Designing a minibinder against an ArpU family regulator

The target is an ArpU family transcriptional regulator from Bacillales, and the sequence used may be one domain of it.

Target sequence: MMALELDKGEQLELFPSASKEDIQEAKKRLNQYHKCQAVIAEFERRGLETLSIQQSAVYDQLKNRALDLSSAINLIIDVEVKEIIKYRYVEGNKHAVTVDHFAEMMDDRTVERKLQKGIESVAESLKIMTVK

The binder is an 86-residue minibinder that starts as: DDDDEDDDYYDDDDDDDDDEEEIFMEFRRLFQQFIEADDVEALQELLNELEERLEQNPDWDEEEREEIEDIIELILIIIEASKENR

Predicted structure:
Amino acid sequence: MMALELDKGEQLELFPSASKEDIQEAKKRLNQYHKCQAVIAEFERRGLETLSIQQSAVYDQLKNRALDLSSAINLIIDVEVKEIIKYRYVEGNKHAVTVDHFAEMMDDRTVERKLQKGIESVAESLKIMTVK
Amino acid sequence: DDDDEDDDYYDDDDDDDDDEEEIFMEFRRLFQQFIEADDVEALQELLNELEERLEQNPDWDEEEREEIEDIIELILIIIEASKENR
């Protein structure tokens, strides 16, 4: 016989919970993603071999930042959450457009809840990636 | 203080996008100067202007602030990465 309902705090502690600050940072980085990719694409269009040492350092910083975020998105376990996050932040659709896009599958409140879960998942993953 | 993370304001109206698009277009133009001249001074000036706008407009809604803050952070990454490799 197992008494499983006592683990409320301990389960949260074992899975690294993102703080409010971590979640805000993840949301900020998610919002930046498509802008960051536009800059990365411009460097790549010009040709990486043409970049100065300073420009290459900028490119590397932005590319690594984008790769970390892409990895965090791919680590989202729930497929629907991942798809909603990708539509919102990778494809760069506004919040209302995103809610409307998924409204045929689920109600608006469910889309918003899944967006929040996705942001929280990304925050936790970024926290792990940047040094535990 | 009513600015307590009551974040139910996800109603995106398209009317406000013109100002943020204008700022991002300005950033992209100044970024071209960095690509061509390897010089961050124009981006630094834009950074300072955007920080002042955020300070002078505490009443902006969260979406407007987020768009401006996105651009500020991107500029900071560029300036700091460029500076560290001088």
């Amino acid at each position: 016989m197992m008494a499983l309902e006592l683990d409320k705090g301990e389960q949260l502690e074992l899975f690294p919970s993102a703080s409010k600050e971590d979640i805000q940072e993840a949301k900020k980085r998610l919002n930046q993603y498509h802008k960051c990719q536009a800059v990365i694409a411009e460097f790549e269009r010009r040709g990486l071999e043409t970049l100065s040492i300073q420009q290459s350092a900028v490119y590397d910083q932005l590319k690594n930042r984008a790769l970390d975020l892409s990895s965090a998105i791919n680590l989202i376990i729930d497929v629907e959450v991942k798809e909603i996050i990708k539509y919102r932040y990778v494809e760069g659709n506004k919040h209302a457009v995103t809610v409307d896009h998924f409204a045929e599958m689920m109600d608006d409140r469910t889309v918003e809840r899944k967006l929040q879960k996705g942001i929280e998942s990304v925050a936790e993953s970024l926290k792990i990636m940047t040094v535990k | 203080d009513d600015d307590d993370e009551d974040d139910d304001y996800y109603d995106d109206d398209d009317d406000d996008d013109d100002d943020e698009e204008e700022i991002f277009m300005e950033f992209r133009r100044l970024f071209q100067q960095f690509i061509e001249a390897d010089d961050v001074e124009a981006l630094q000036e834009l950074l300072n202007e955007l920080e002042e706008r955020l300070e002078q407009n505490p009443d902006w809604d969260e979406e407007e602030r987020e768009e401006i803050e996105d651009i500020i952070e991107l500029i900071l990454i560029i300036i700091e990465a460029s500076k560290e490799n001088r």

The site is mostly helical. On the target, C36, V39, F43, V58 and L62 offer a nonpolar surface, surrounded by polar residues such as Q32, K35, E42, R46, Q54, Q55 and R65. The binder faces it with helices 2 and 4. All structures and binding effects described here come from prediction, and none is a laboratory measurement. Each step makes substitutions in the binder, beginning from the best design so far and compared against it.

The first step is D38S+I71Q+N85F. Binder D38 hydrogen bonds to target S52 and lies against Q54, while binder I71 touches target K35 and binder N85 touches target I53. Predicted binding worsens sharply, and the variant has no reliable placement on the target. A shortened hydrogen bonding group, lost nonpolar packing or added bulk could each be responsible.

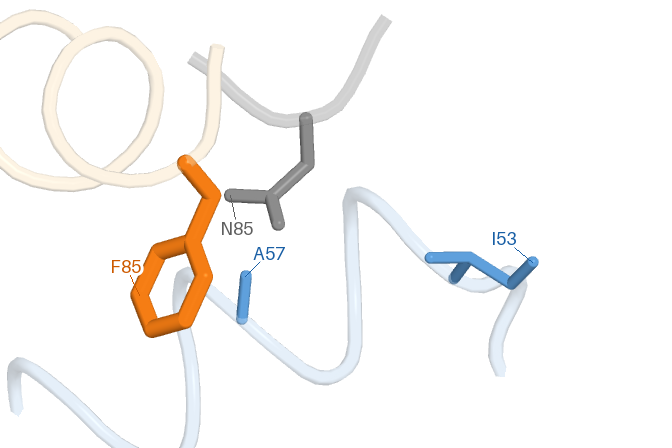
N85F near target I53 and A57, with the old side chain in gray, the new one in orange and target residues in blue. Dashes in these pictures mark polar contacts in a single prediction; the description keeps to bonds found in a majority of the models.

D12I changes a binder loop residue that has no lasting contact with the target. In the model, the variant performs like the starting design. Isoleucine makes no contact either, which probably explains why losing the charge matters so little.

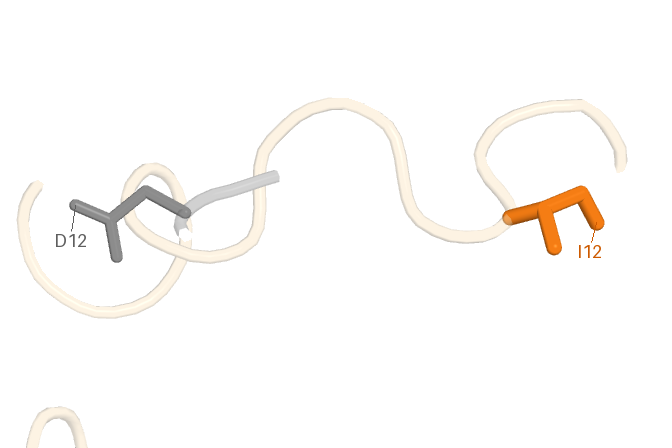
D12I, with the old binder laid onto the new pose and no target residue near enough to draw.

D12N+E66W pairs the same loop position with binder E66, which forms a salt bridge with target K27 and a hydrogen bond with N31. The predicted stability of the complex is about unchanged. Tryptophan rests on target K27, and binder D70 gains a backbone hydrogen bond to target Q32. These contacts may offset the lost polar ones. The starting design stays in place.

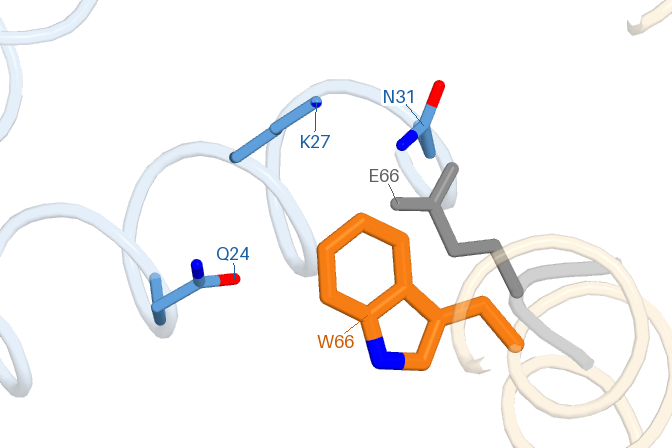
E66W beside target Q24, K27 and N31.

I35L alters a helix 2 residue that lies against target E42 and R46, with backbone hydrogen bonds to R46 and Q55. Predicted binding improves, and this becomes the best design so far. Leucine packs against target F43 and R46, and binder D38 gains a hydrogen bond to target Q55. Leucine branches farther from the backbone than isoleucine, which plausibly lets it trade an acidic neighbor for a better matched aromatic ring.

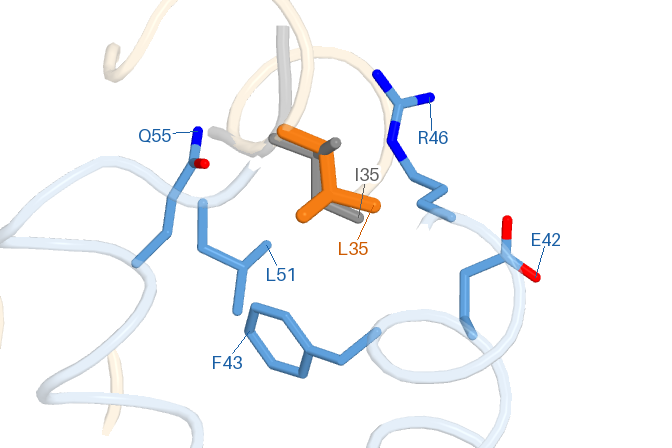
I35L among target E42, F43, R46, L51 and Q55.

D70N removes the charge from a binder residue that touches target N31, Q32 and K35 and forms a salt bridge with the lysine. The variant is predicted to match the best design so far and is not kept. Asparagine stays against target N31 and Q32 and hydrogen bonds to the N31 backbone. The salt bridge appears to be replaceable.

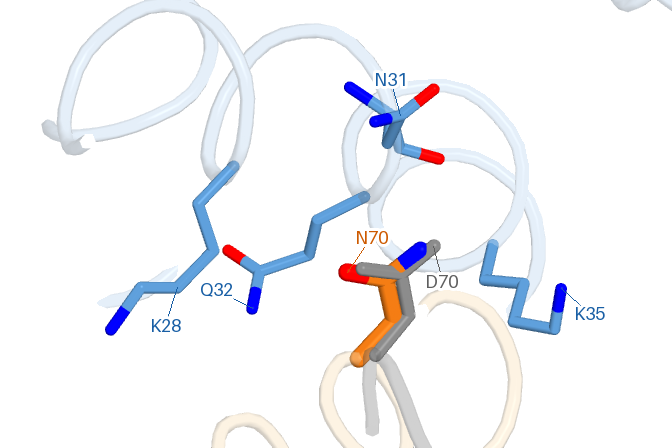
D70N near target K28, N31, Q32 and K35.

In F24L+E63Y+E73D, the original binder F24 touches target K35 and A38, and binder E63 pairs with target R88. Binder E73 hydrogen bonds to target Q32, close to the like charge of E25. The modelled complex is destabilized. Positions 24 and 63 lose their contacts and binder L74 leaves target C36. A salt bridge from binder D73 to target K28 apparently cannot make up for these losses.

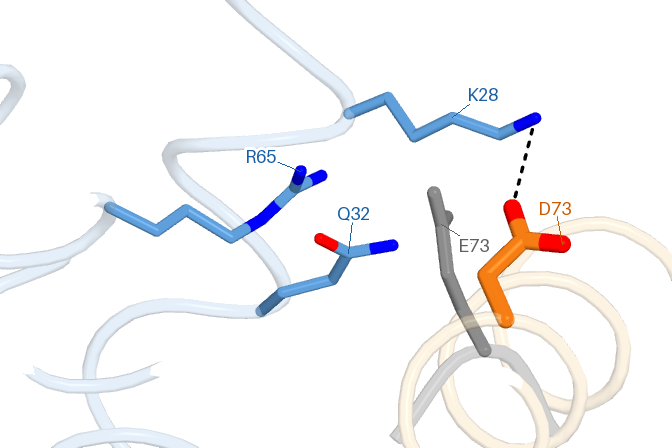
E73D with target K28, Q32 and R65.

F34M+I77K+A81L changes the binder residues around target V58. Binder F34 lies on target Q55 and V58, binder I77 on target Q61, L62 and R65, and binder A81 on target V58. Predicted binding falls steeply, with no convincing bound arrangement. Lysine beside target L62 and the positive R65 is a reasonable suspect, but the lost ring or the larger residue at 81 could also contribute.

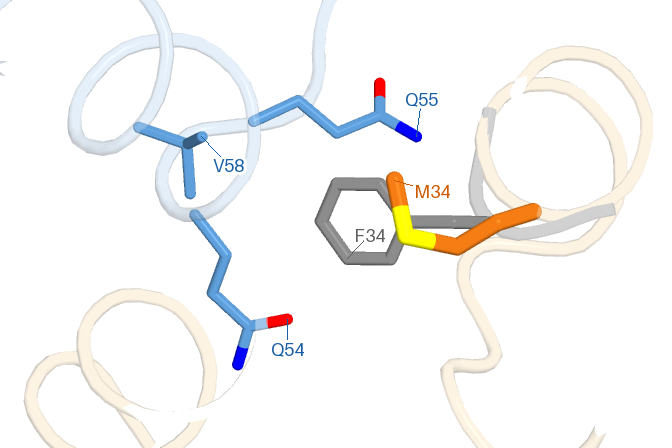
F34M near target Q54, Q55 and V58.

E36K+I77P replaces binder E36, which only grazes target R46 and Q55, and again removes the isoleucine against target Q61, L62 and R65. The variant is computed to fall far below the best design so far, and its position on the target is uncertain. Proline lacks the backbone hydrogen that a helix needs and may distort helix 4, while lysine may be repelled by target R46.

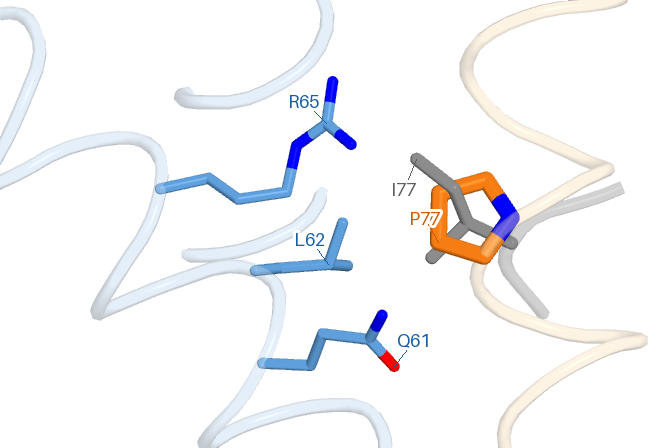
I77P near target Q61, L62 and R65.

E36A+E67D+A81V involves that same marginal binder E36, along with binder E67, paired with target K35, and binder A81, against target V58. The predicted complex is greatly stabilized, and all three substitutions are carried forward. Valine reaches target A57, V58 and Q61, binder D67 pairs with target K94, and binder S82 gains a hydrogen bond to target Q54. Binder A36 remains marginal. Fuller nonpolar packing at 81 and the helix preference of alanine at 36 are plausible contributors, though neither is tested alone.

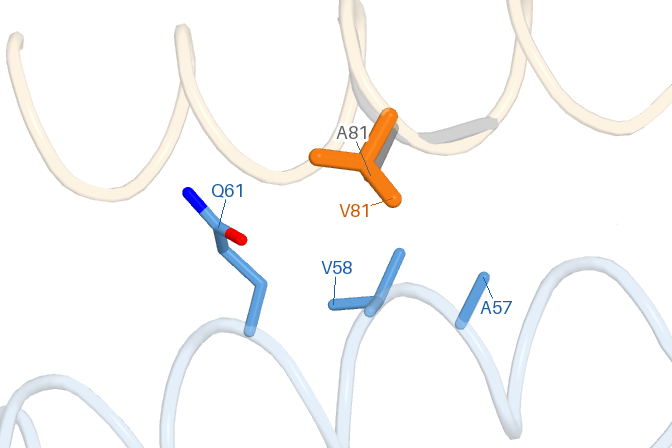
A81V against target A57, V58 and Q61.

F24Y+L74F+V81K replaces binder F24 on target K35 and A38, binder L74 on target K35 and C36, and the new valine on target A57, V58 and Q61. Predicted binding is much worse. Binder F74 additionally reaches target L62 and binder K81 keeps the valine's neighbors, but binder Y24 loses target A38. Binder D70, I71 and S82 also lose contacts. The ring at 74 may push the helix out of position, and a charge at 81 probably suits its nonpolar neighbors poorly.

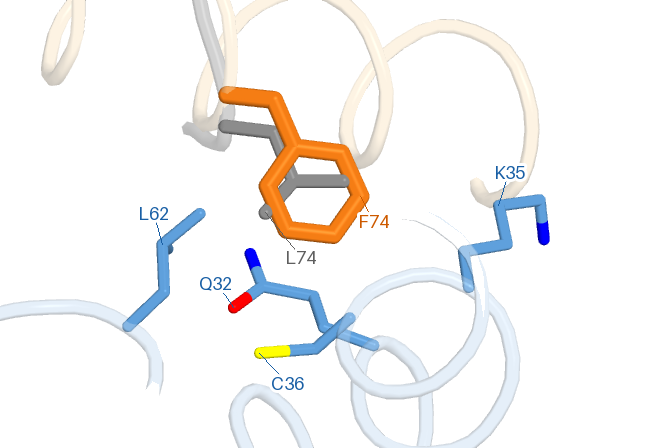
L74F among target Q32, K35, C36 and L62.

F34L+E63D shrinks the binder side chain on target Q55 and V58 and the one paired with target R88. The model puts the variant far behind the best design so far and cannot place it with confidence. Both substitutions look conservative, yet leucine may underfill the ring's space and aspartate may fall short of the arginine.

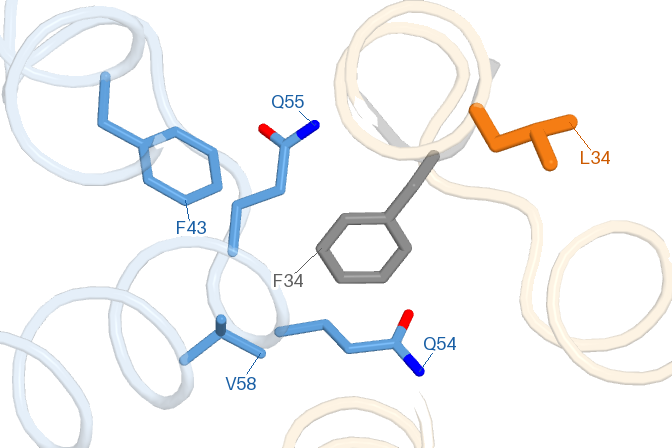
F34L near target F43, Q54, Q55 and V58.

L74K alone changes the binder leucine that lies against target K35 and C36. The predicted complex is severely destabilized, with no dependable pose. Here the loss belongs to one substitution. The likely cause is a positive charge forced into a largely nonpolar spot next to the target's own K35.

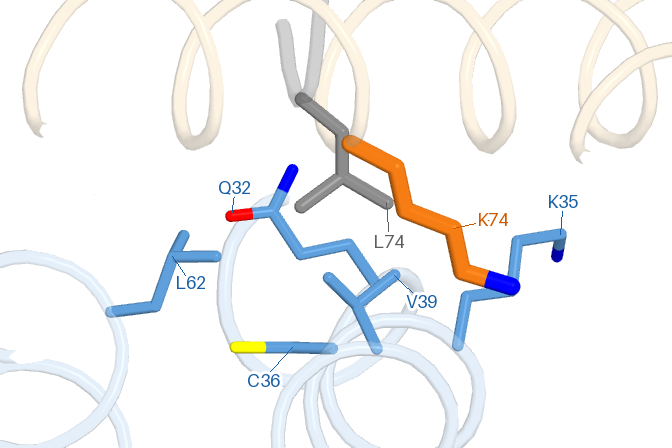
L74K laid onto the earlier design's pose, with target Q32, K35, C36, V39 and L62.

F27D+D38R+L74F changes binder F27 on target V39, binder D38, bonded to target S52 and Q55, and binder L74 on target K35 and C36. Predicted binding drops heavily, and no clear binding mode emerges. An acid facing valine, a charge reversal in the loop and crowding at 74 are all possible causes.

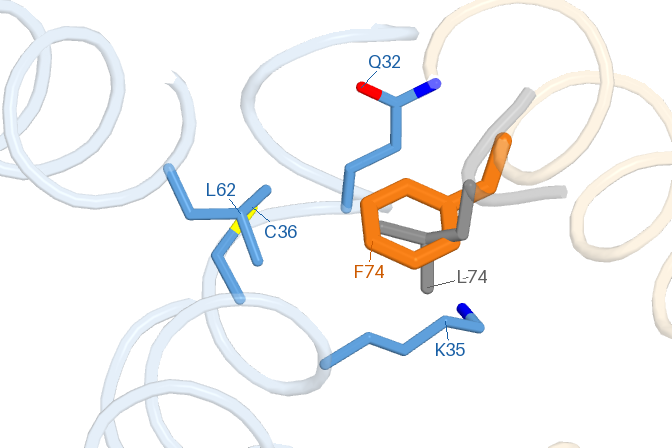
L74F near target Q32, K35, C36 and L62.

F34Y+E63L adds a hydroxyl to the binder ring on target Q55 and V58 and removes the acid paired with target R88. The variant is predicted to underperform the best design so far. Tyrosine touches target F43 and Q55 but leaves V58, and binder L63 makes no lasting contact. Binder R28 gains a salt bridge to target E42, while hydrogen bonds from binder D38 to target Q55 and binder S82 to target Q54 disappear. Either a shifted ring or the missing acid could account for the decline.

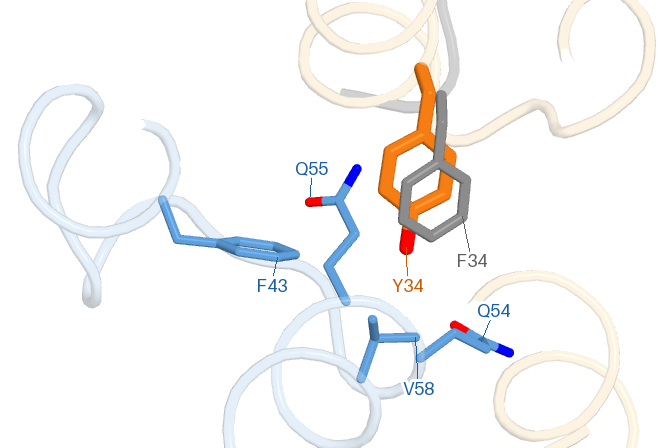
F34Y with target F43, Q54, Q55 and V58.

D17T+F31W+F34W changes binder D17, which grazes target K94, binder F31, on target V39, E42 and F43, and binder F34, on target Q55 and V58. The modelled complex is much less stable. Binder T17 makes no lasting contact. Both tryptophans keep the old neighbors, and the one at 34 adds target F43, but binder D38 and S82 again lose their hydrogen bonds to target Q55 and Q54. The larger rings may wedge this end of the interface apart.

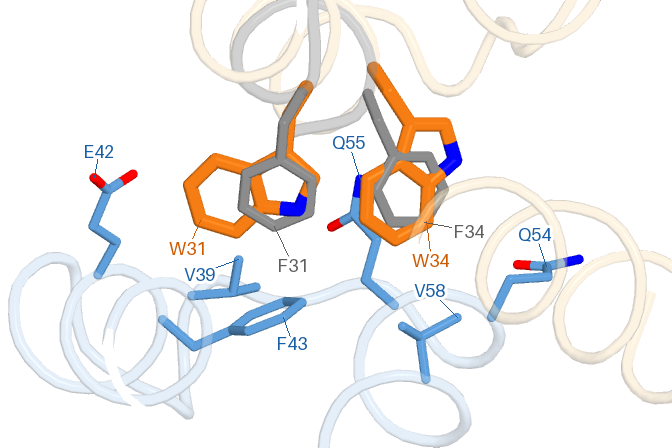
F34W and F31W among target V39, E42, F43, Q54, Q55 and V58.

L35V shortens the binder leucine against target F43 and R46. Predicted binding worsens. Valine still touches both, but the same hydrogen bonds from binder D38 and S82 are lost. Isoleucine and valine both branch next to the backbone and both trail leucine, which suggests that shape matters here as well as nonpolar character.

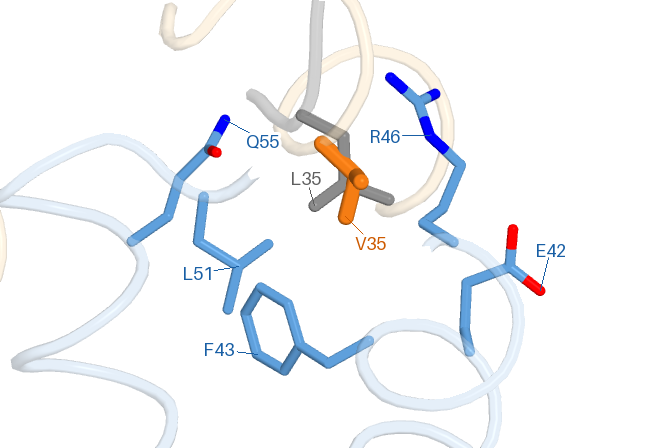
L35V among target E42, F43, R46, L51 and Q55.

E20A+D70A removes two binder acids, E20 paired with target K94, and D70 paired with target K35 and touching N31 and Q32. The variant is predicted to outperform the best design so far and replaces it. Binder A20 has no lasting contact, and binder A70 keeps the packing and backbone hydrogen bond with target Q32. The contacts do not explain the gain. Alanine may steady the helices, or fewer acids may ease repulsion within this very acidic binder.

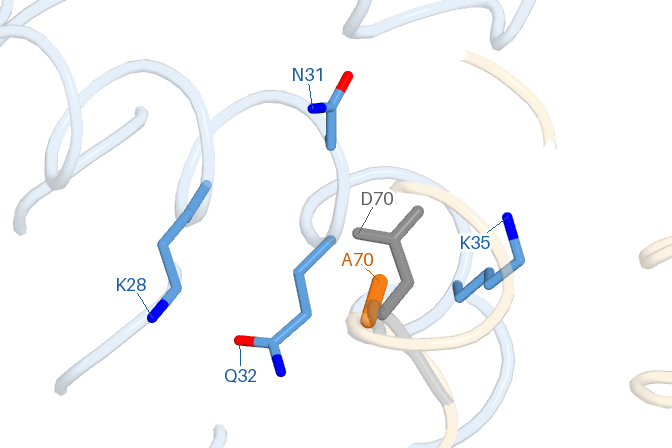
D70A near target K28, N31, Q32 and K35.

D17N+R28L+S82T changes binder D17 and R28, neither now in lasting contact, and binder S82, which hydrogen bonds to target Q54. The predicted complex is essentially as stable as before, so none is kept. Binder L28 grazes target V39, and binder T82 rests on target Q54 without the hydrogen bond. That bond therefore seems dispensable, and its earlier losses may have been signs of a wider shift.

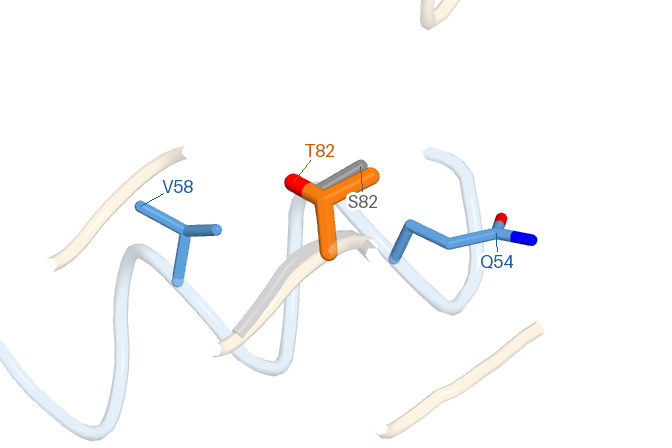
S82T beside target Q54 and V58.

I23L changes a helix 2 residue with no lasting target contact. Predicted binding holds, and the substitution is left out. Leucine makes no contact either, and the loss of a salt bridge between binder E73 and target R65 has no evident cost.

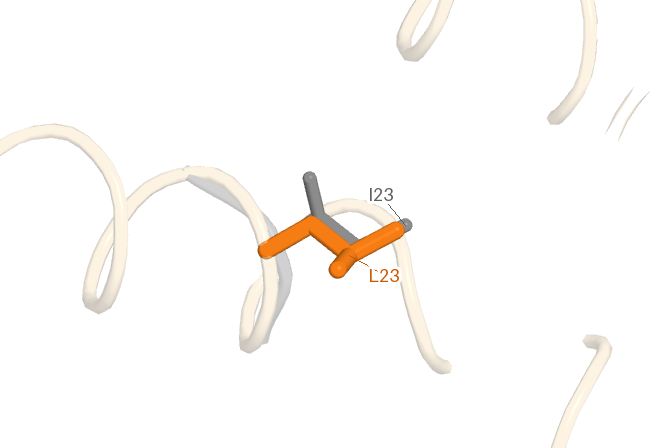
I23L, with no target residue near enough to draw.

The best design overall carries E20A+I35L+E36A+E67D+D70A+A81V. It is predicted to bind far better than the start, with a confidently modelled interface.

Final sequence: DDDDEDDDYYDDDDDDDDDAEEIFMEFRRLFQQFLAADDVEALQELLNELEERLEQNPDWDEEEREDIEAIIELILIIIEVSKENR

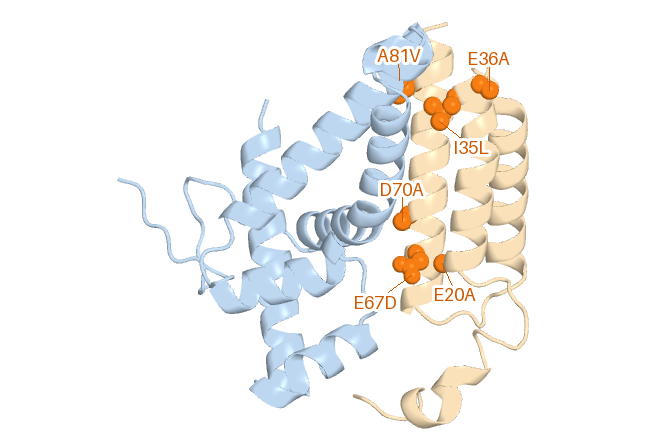
The final complex, with the target in pale blue, the binder in pale orange and side chains that differ from the start as orange spheres.

The predictions favor a nonpolar core of well fitted side chains. On helix 2, binder F24, F27, F31 and F34 cover target K35, A38, V39, F43 and V58, and binder L35 meets target F43 and R46. On helix 4, binder L74, I77, I78 and V81 cover target C36, L62, V58 and A57. The cleanest evidence is for leucine over isoleucine or valine at 35, and leucine over lysine at 74. Phenylalanine at 34, isoleucine at 77 and valine at 81 are supported only by combined substitutions.

Around that core, the favored design keeps binder D38 bonded to target S52 and Q55, and binder E63 paired with target R88, although neither is tested alone. Binder D67 pairs with target K35 in this final model. Other salt bridges seem optional, since position 66 tolerates tryptophan and positions 20 and 70 accept alanine. The predictions argue for avoiding charges in the core, proline in helix 4, and larger rings at 31, 34 or 74, even when they add contacts.